A phenylalanine sits on a short helix of the target, with an arginine and an isoleucine just before it, and offers an aromatic face to any binder that can reach it. Beside it, a lysine-bearing strand and its loop supply exposed backbone as well as positive charge, and a strand near the C-terminus adds a run of acids. The target is a DUF1653 domain-containing protein from Eubacteriales, possibly one domain of a longer chain. The binder is an antibody Fv with a heavy and a light chain. Every pose and every effect on binding described here is computed from modeled structures, and none has been tested at the bench.

Target sequence: MRNGVYAVYKGKEYEAGRSVESNVIVLRSYNPNDVSKGFSLYKGIVYVKRVQRSELEEVYRISTFADYKGIKLRAMKEDRGKILLVGIVGDYRIFESLGMKMVDKGVYEKWVDKSDVTAIYEEKEPL
Starting heavy and light chains: VH: QVQLVQSGAEVKKPGSSVKVSCKASGYTFTGHTINWVRQAPGQGLEWMGRVRPADGNTDYAEKFKKRVTITADKSTSTAYMELSSLRSEDTAVYYCARQATYTYAFDYWGQGTLVTVSS VL: EIVLTQSPDFQSVTPKEKVTITCSANSAIDGVYWYQQKPDQSPKLWVHGYGLLASGVPSRFSGSGSGTDFTLTINSLEAEDAATYYCHHGNHRTSTFGGGTKVEIK

Folding the sequences together gives this model.
Amino acid sequence: MRNGVYAVYKGKEYEAGRSVESNVIVLRSYNPNDVSKGFSLYKGIVYVKRVQRSELEEVYRISTFADYKGIKLRAMKEDRGKILLVGIVGDYRIFESLGMKMVDKGVYEKWVDKSDVTAIYEEKEPL
Amino acid sequence: QVQLVQSGAEVKKPGSSVKVSCKASGYTFTGHTINWVRQAPGQGLEWMGRVRPADGNTDYAEKFKKRVTITADKSTSTAYMELSSLRSEDTAVYYCARQATYTYAFDYWGQGTLVTVSS
Amino acid sequence: EIVLTQSPDFQSVTPKEKVTITCSANSAIDGVYWYQQKPDQSPKLWVHGYGLLASGVPSRFSGSGSGTDFTLTINSLEAEDAATYYCHHGNHRTSTFGGGTKVEIK
């Protein structure tokens, strides 16, 4: 499931993060072939490239949501046929009626069967 | 103090278009979809479509899909509904409505805009 | 496409009597929302999903149902409850309304 910032660089989408430098975006790739595009291996795990915002076609936040029993919730993880649903700061009566558990102040969670979810979808917010 | 304030009543001729505005205040405009619902005199509520202001994504009811355009302007916190090729049966009150945070219910409604289509 | 059918279209009820309004879907859905509309006013959200009443709604109202059949109940009708009631289903793409039920005081 995707929850985070992404950018389109030369027609391809990458995970993106901010650098400590104000105009620099760090692209992340898990494809070794991106070395040919100027990505370099970081900590033996991920290929990174530092770019200016002006080099990017798009930058956006992706959030994944699920419709569970008529309620729209953040879908954070999937594991072995279950989905972790999260509700943050809202009408707690809704979360309690779904049997969700408070795990932090104003944060409710529940692992649910994927078969009980009627839709899973992404929302994109341009940055 | 969430508020949706719509543009004033309009009288239109058949074949023309109408564009109704819906100015939002009292909440983060990009955080909620705006829906458009109409009600012909003495009739029920009819959903026309919606827009997600954050990215401009839209969904339209099949009945209106070829004639309706729904937009949002983030800089003015205003949603718009434009209906083209007007007919007399398009005479109705047009409402904008905000979707709730955690449900698909419409928690706040505009005051309505009467559109009269007559020759 | 989800179609919601409300019944009855209209009922005239003696004060303090029970009112039952039904909303039937053409296929199974997760729930419906209910709206109250008085003449010349915008609709007001009246019942959330799971029978949760909107702010300020009297406890004599209740919503229930599952699958294809949903009910709004007023357990003791008051004069101020005379209005038209609509059921509504929505998901991340679409919304639809029932045809409405007008409730009058007899």

Numbering runs sequentially along each chain as shown. The phenylalanine is the target's F95. In the starting model, heavy Y102 packs against it and pairs backbone to backbone with the target's K72, while heavy Y104 hydrogen-bonds to the target's D67 and Y121. Heavy R52 forms a salt bridge with the target's E123. The light chain covers the other side: D30 and Y50 meet the loop at K69 and G70, and L52 rests on R93 and I94. This starting design is the first template, and each variant is compared with the template of its moment.

The first change is heavy D55N, in CDR-H2. D55 lies against the target's K124 and P126, at the edge of the acidic strand. D55N is predicted to render the binder far less sticky toward the target, so the template stays as it is. The model does not settle on a reliable placement for N55, so there are no new contacts to read. A likely factor is charge: asparagine is close to aspartate in size but lacks the negative charge that suits a neighboring lysine.

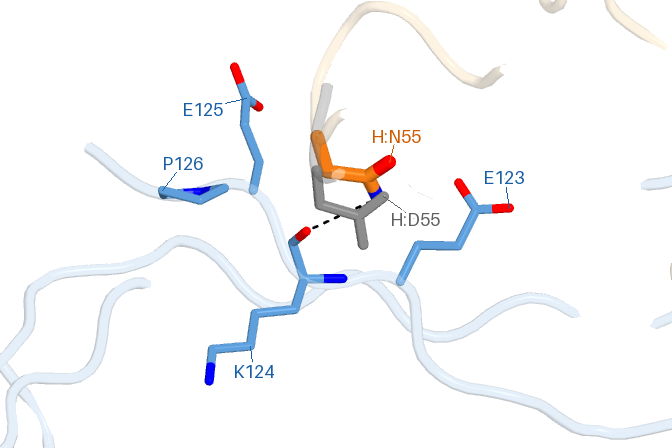
Heavy D55N (old side chain gray, new one orange) beside the target's E123, K124, E125 and P126 (blue). Here and below, any dashes link polar atoms that lie close in one sampled model; some don't hold up in repeat predictions, and the text doesn't count them.

Next comes heavy Y102N, in CDR-H3. Besides its backbone pairing with the target's K72, Y102 packs on L73, G90 and F95, and its side chain hydrogen-bonds to the backbone of I88. In this model, Y102N appears to leave the binder better at binding the target, and N102 is carried into the template. The pairing with K72 survives, the side chain now hydrogen-bonds to the backbone of V89, and F95 is still touched. Perhaps a small polar side chain simply fits better among exposed backbone groups than a bulky ring does.

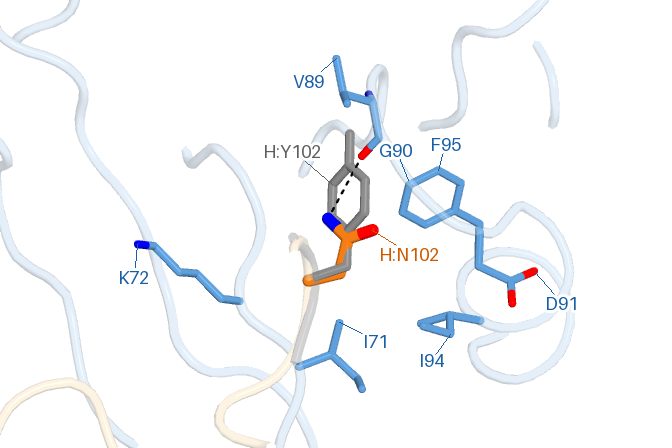
Heavy Y102N near the target's K72, V89, G90 and F95.

Light Y50F removes one hydroxyl in CDR-L2. In the current template, Y50 packs on the target's K69 and L98. The change is predicted to be neutral for binding, and Y50 stays. F50 packs on I71, S97 and L98, while heavy D55 loses its contact with P126. The aromatic ring, which both residues share, probably matters more here than the hydroxyl.

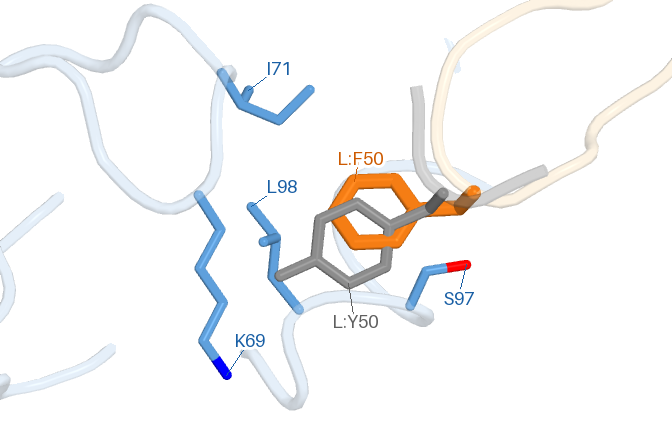
Light Y50F beside the target's K69, I71, S97 and L98.

Light N91D is in CDR-L3, where N91 only grazes the target's D67. The variant is predicted to be no more and no less sticky toward the target, and the template is unchanged. D91 of the light chain grazes D67 just as lightly. Two acids would normally repel, but the contact is probably too slight for the added charge to count.

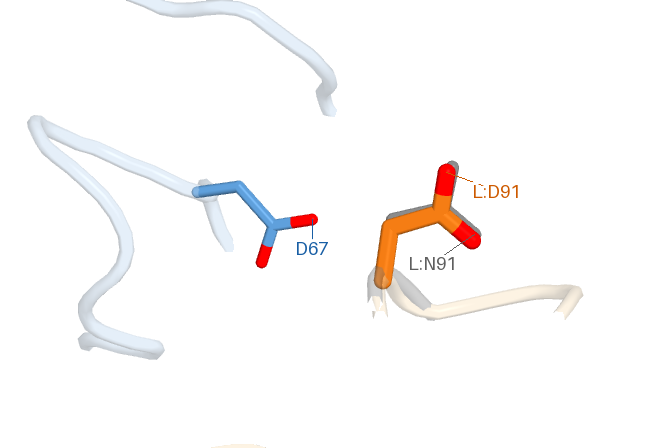
Light N91D near the target's D67.

Light D30R reverses a charge in CDR-L1. D30 packs on the target's K69 and G70, and its side chain hydrogen-bonds to the backbone of G70. In this model, D30R appears to leave the binder much worse at binding the target, and D30 is kept. R30 has no dependable placement, so its contacts cannot be described. Setting a positive side chain where an acid had faced K69 is the plausible problem.

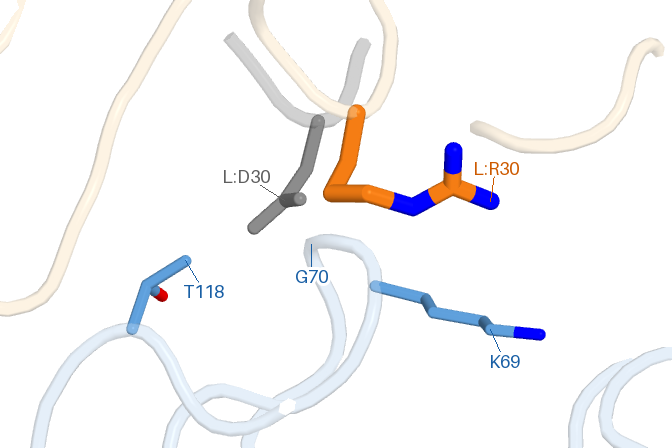
Light D30R beside the target's K69, G70 and T118.

Light D30F works at the same position, replacing the same contacts with K69 and the backbone of G70. This change is predicted to be favorable for binding, and F30 joins N102 in the template. F30 still packs on K69 and G70, although D30's hydrogen bond is gone, as is the one from light Y33 to the backbone of G70. A broad aromatic surface against the lysine side chain likely makes up for those losses.

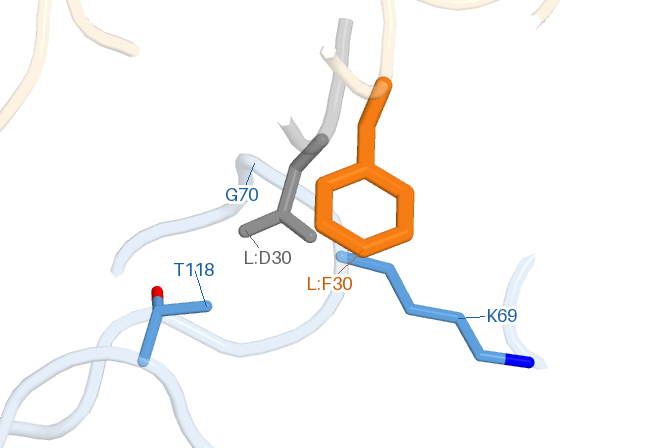
Light D30F beside the target's K69, G70 and T118.

Light N91D is now modeled again, on the template that carries F30. As before, N91 has only a marginal contact with the target's D67. The computed result is a binder neither stickier nor less sticky toward the target, and N91 remains. This time light D91 makes no lasting contact with the target, while heavy A54 comes to pack on E125. The position still seems too peripheral for its charge to matter.

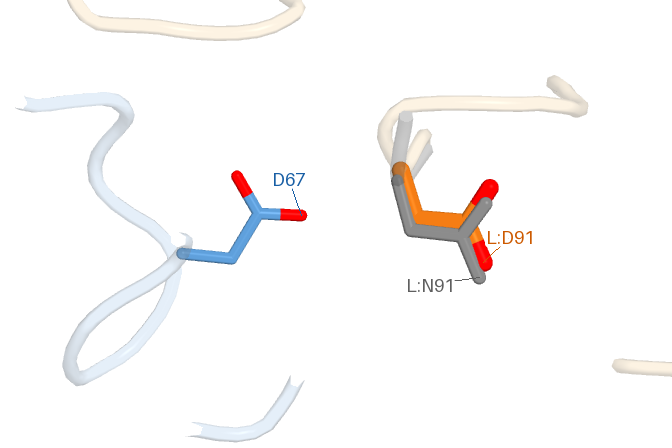
Light N91D near the target's D67, on the template carrying light F30.

Light Y50F also returns on this template. Y50 now packs on the target's I71, S97 and L98, and its side chain hydrogen-bonds to the backbone of K69. In this model, the change appears to leave the binder no better or worse at binding, and Y50 stays. F50 keeps all three packing contacts and gives up the hydrogen bond, while heavy A54 gains E125. Again the ring appears to be the part that counts.

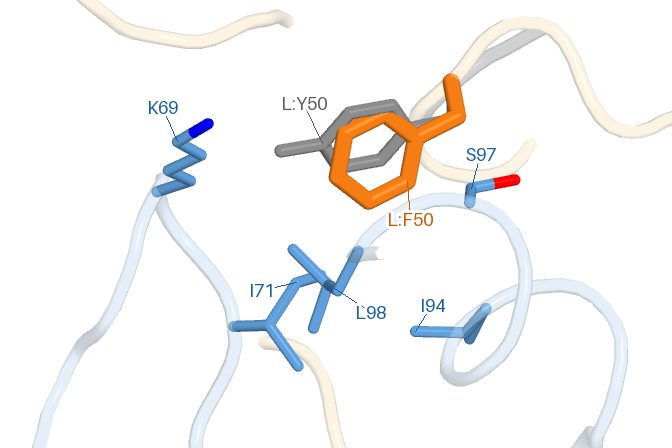
Light Y50F beside the target's K69, I71, S97 and L98, on the template carrying light F30.

Light Y50D replaces that same tyrosine, with the same packing and hydrogen bond, by a short acid. The change is predicted to be strongly unfavorable for binding, and the template holds. The whole pose shifts, leaving D50 packed on the target's Y92 and close to the target's D91, an acid near an acid. Loss of the aromatic surface, together with that repulsion, is a reasonable explanation.

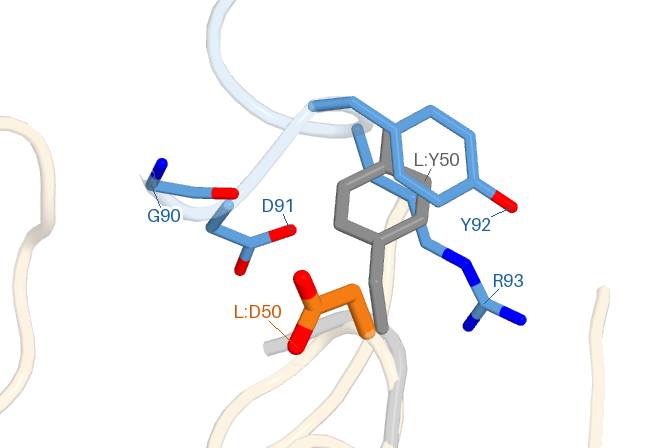
Light Y50D, with the old binder laid onto the new pose, near the target's G90, D91, Y92 and R93.

Light G31L adds a side chain in CDR-L1, next to F30. G31 has no lasting contact with the target. The variant is predicted to be stickier toward the target, and L31 enters the template. L31 packs on G70, and heavy A54 again touches E125. Since that second contact also appears in variants predicted to be neutral, the new nonpolar surface over the loop is the likelier source of the gain.

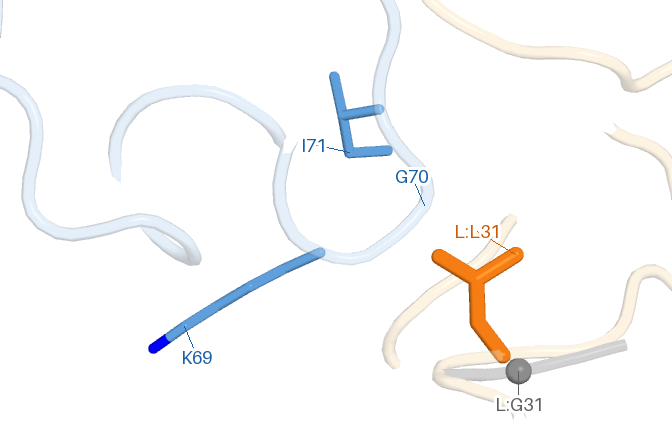
Light G31L beside the target's K69, G70 and I71.

Light L53R is in CDR-L2, where the backbone of L53 hydrogen-bonds to the target's R93. In this model, the change appears to leave the binder no better or worse at binding, and L53 stays. R53 makes the same backbone hydrogen bond. Because the side chain takes no part in it, the swap probably has little to disturb.

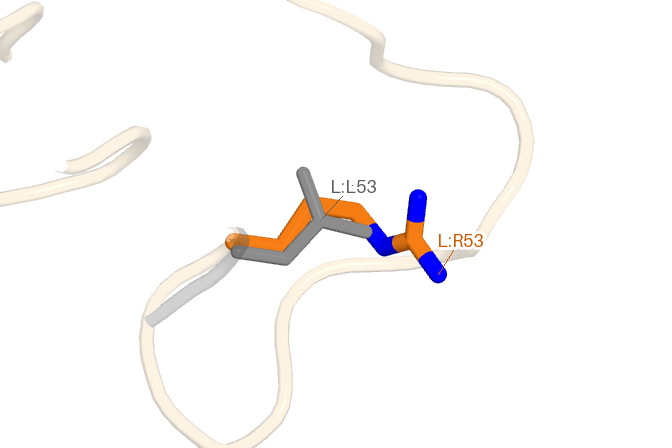
Light L53R, with no target residue close enough to be drawn.

Heavy T103R lies in CDR-H3, beside N102. T103 makes only fleeting contact with the target's I71 and I94. The change is predicted to be unfavorable for binding, and T103 is retained. Yet R103 forms a salt bridge with the target's D91 and packs on I94. Those contacts look like gains and do not explain the result, a reminder that an extra salt bridge is no guarantee of a better interface.

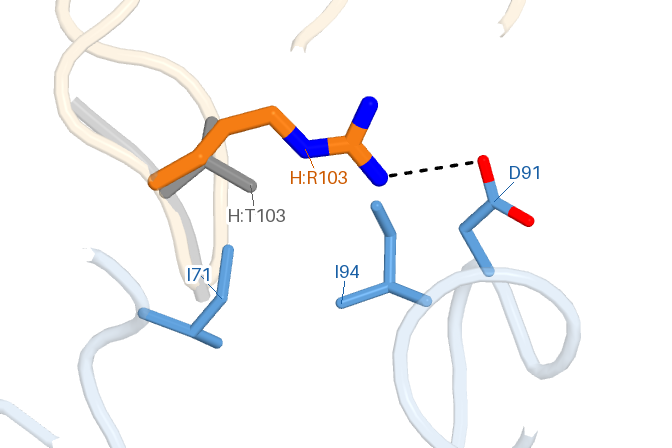
Heavy T103R near the target's I71, D91 and I94.

Light L31I exchanges one branched nonpolar side chain for another at the position that packs on the target's G70. The variant is predicted to be neither more nor less sticky toward the target, and L31 stays. I31 packs on G70 and also on I71, while light Y50 loses its contact with S97. Similar size and greasiness probably account for the even result.

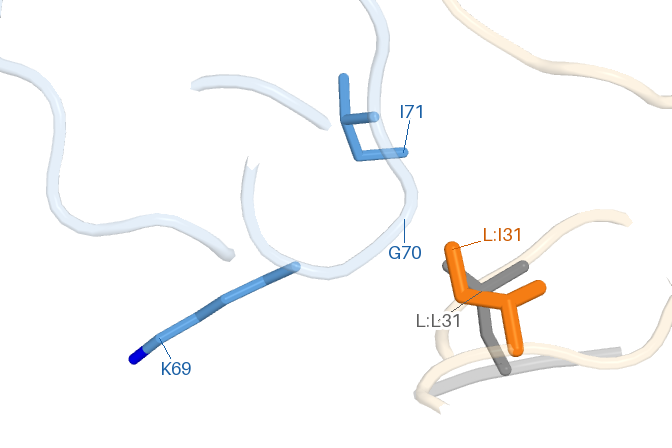
Light L31I beside the target's K69, G70 and I71.

Heavy N102K returns to the center of CDR-H3. In the current template, N102 pairs backbone to backbone with the target's K72, its side chain hydrogen-bonds to the backbone of K72, and it packs on F95. In this model, N102K appears to leave the binder much worse at binding the target, and N102 stays. Only the backbone pairing remains. Heavy A54 also loses E125, and light Y50 loses S97. A positive side chain next to the target's own K72 is a likely liability.

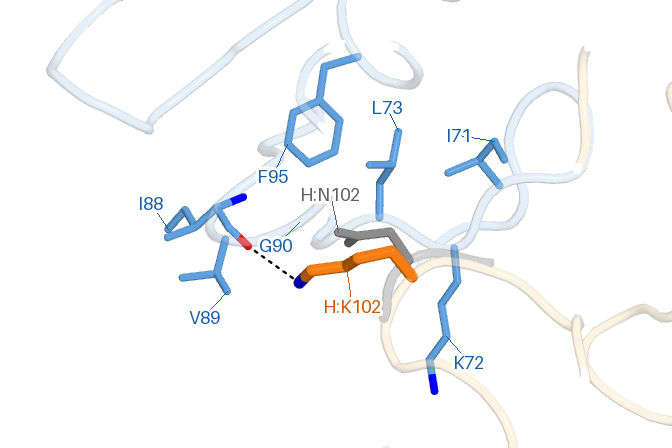
Heavy N102K near the target's K72, V89, G90 and F95.

Light L53K places a different positive side chain at the position whose backbone hydrogen-bonds to the target's R93. The change is predicted to be neutral for binding, and the template is unchanged. K53 keeps that hydrogen bond. As with arginine, the side chain itself seems to have no role in contact with the target.

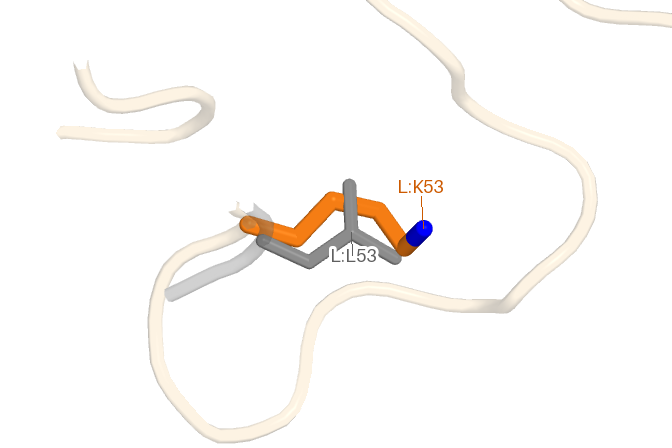
Light L53K, with no target residue close enough to be drawn.

Light F30L keeps a nonpolar side chain at position 30 but removes the ring. F30 packs on the target's K69. The variant is predicted to be far less sticky toward the target, and F30 stays. L30 packs on K69 too, so the contacts alone do not separate the two. The missing aromatic surface is the most obvious difference.

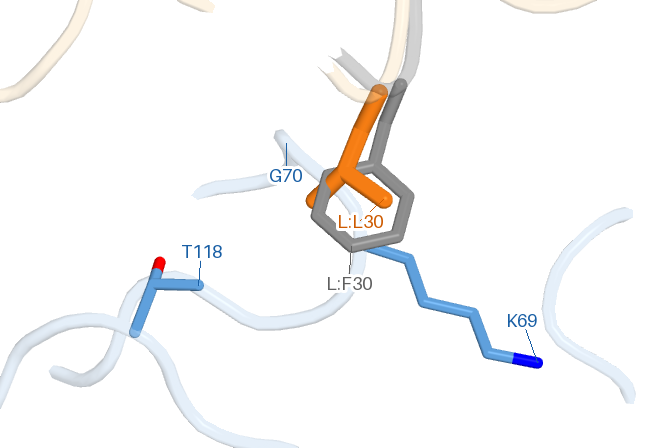
Light F30L beside the target's K69, G70 and T118.

Light Y33R is also in CDR-L1, where Y33 now has only a faint contact with the target's G70. In this model, the change appears to leave the binder much worse at binding the target, and Y33 is kept. R33 skims G70 and I71, and the backbone of light H92 gains a hydrogen bond to D67. Nothing in these contacts accounts for so large a drop.

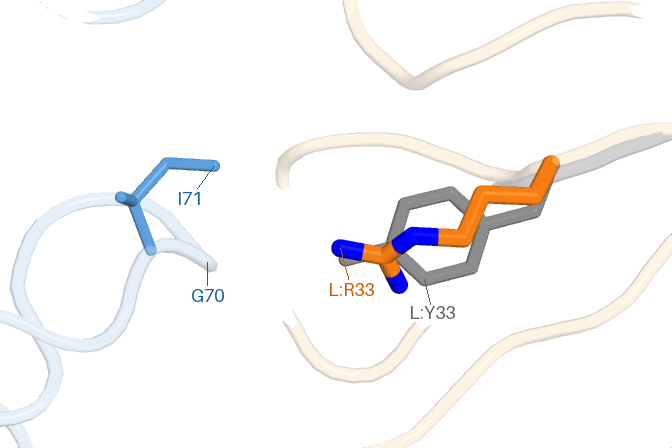
Light Y33R near the target's G70 and I71.

The best design overall therefore carries heavy Y102N, light D30F and light G31L, and is predicted to bind far better than the starting design.

Final heavy and light chains: VH: QVQLVQSGAEVKKPGSSVKVSCKASGYTFTGHTINWVRQAPGQGLEWMGRVRPADGNTDYAEKFKKRVTITADKSTSTAYMELSSLRSEDTAVYYCARQATNTYAFDYWGQGTLVTVSS VL: EIVLTQSPDFQSVTPKEKVTITCSANSAIFLVYWYQQKPDQSPKLWVHGYGLLASGVPSRFSGSGSGTDFTLTINSLEAEDAATYYCHHGNHRTSTFGGGTKVEIK

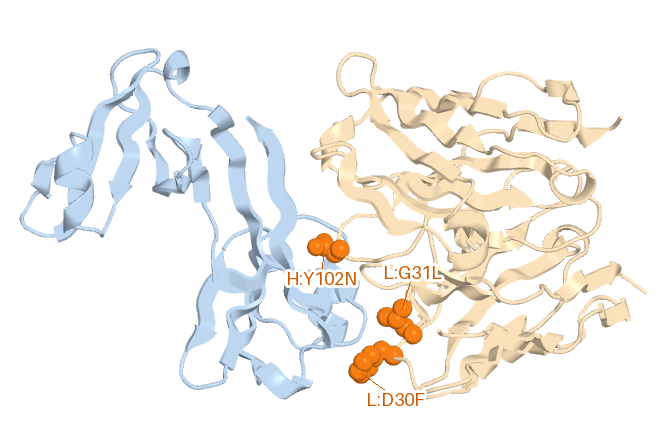
The whole final complex, with the target pale blue, the binder pale orange, and the side chains that differ from the start shown as orange spheres.

For this target, the predictions favor a light chain that lays aromatic and nonpolar surface over the K69–G70 loop. Position 30 wants phenylalanine: aspartate is weaker, and leucine and arginine are much weaker. Position 31 wants a branched nonpolar side chain, with leucine and isoleucine about equal. Position 50 wants an aromatic ring, with or without the hydroxyl, and not an acid. Light Y33 is best left alone, at least where arginine is the alternative, though the reason is unclear.

On the heavy chain, position 102 favors a small polar asparagine beside K72 and F95 over tyrosine, and strongly over lysine. D55 looks worth keeping near K124, though only asparagine has been tried there. T103 is preferred to arginine despite the salt bridge arginine gains. Heavy R52, with its salt bridge to E123, and heavy Y104, bonded to D67 and Y121, persist in the final model, but no change tests them.

Light 53 and 91 tolerate the changes tried, which makes them freer places to adjust other properties. The main thing to avoid is new positive charge close to the K69 and K72 surface. At light 53, where the side chain stays clear of the target, it appears harmless.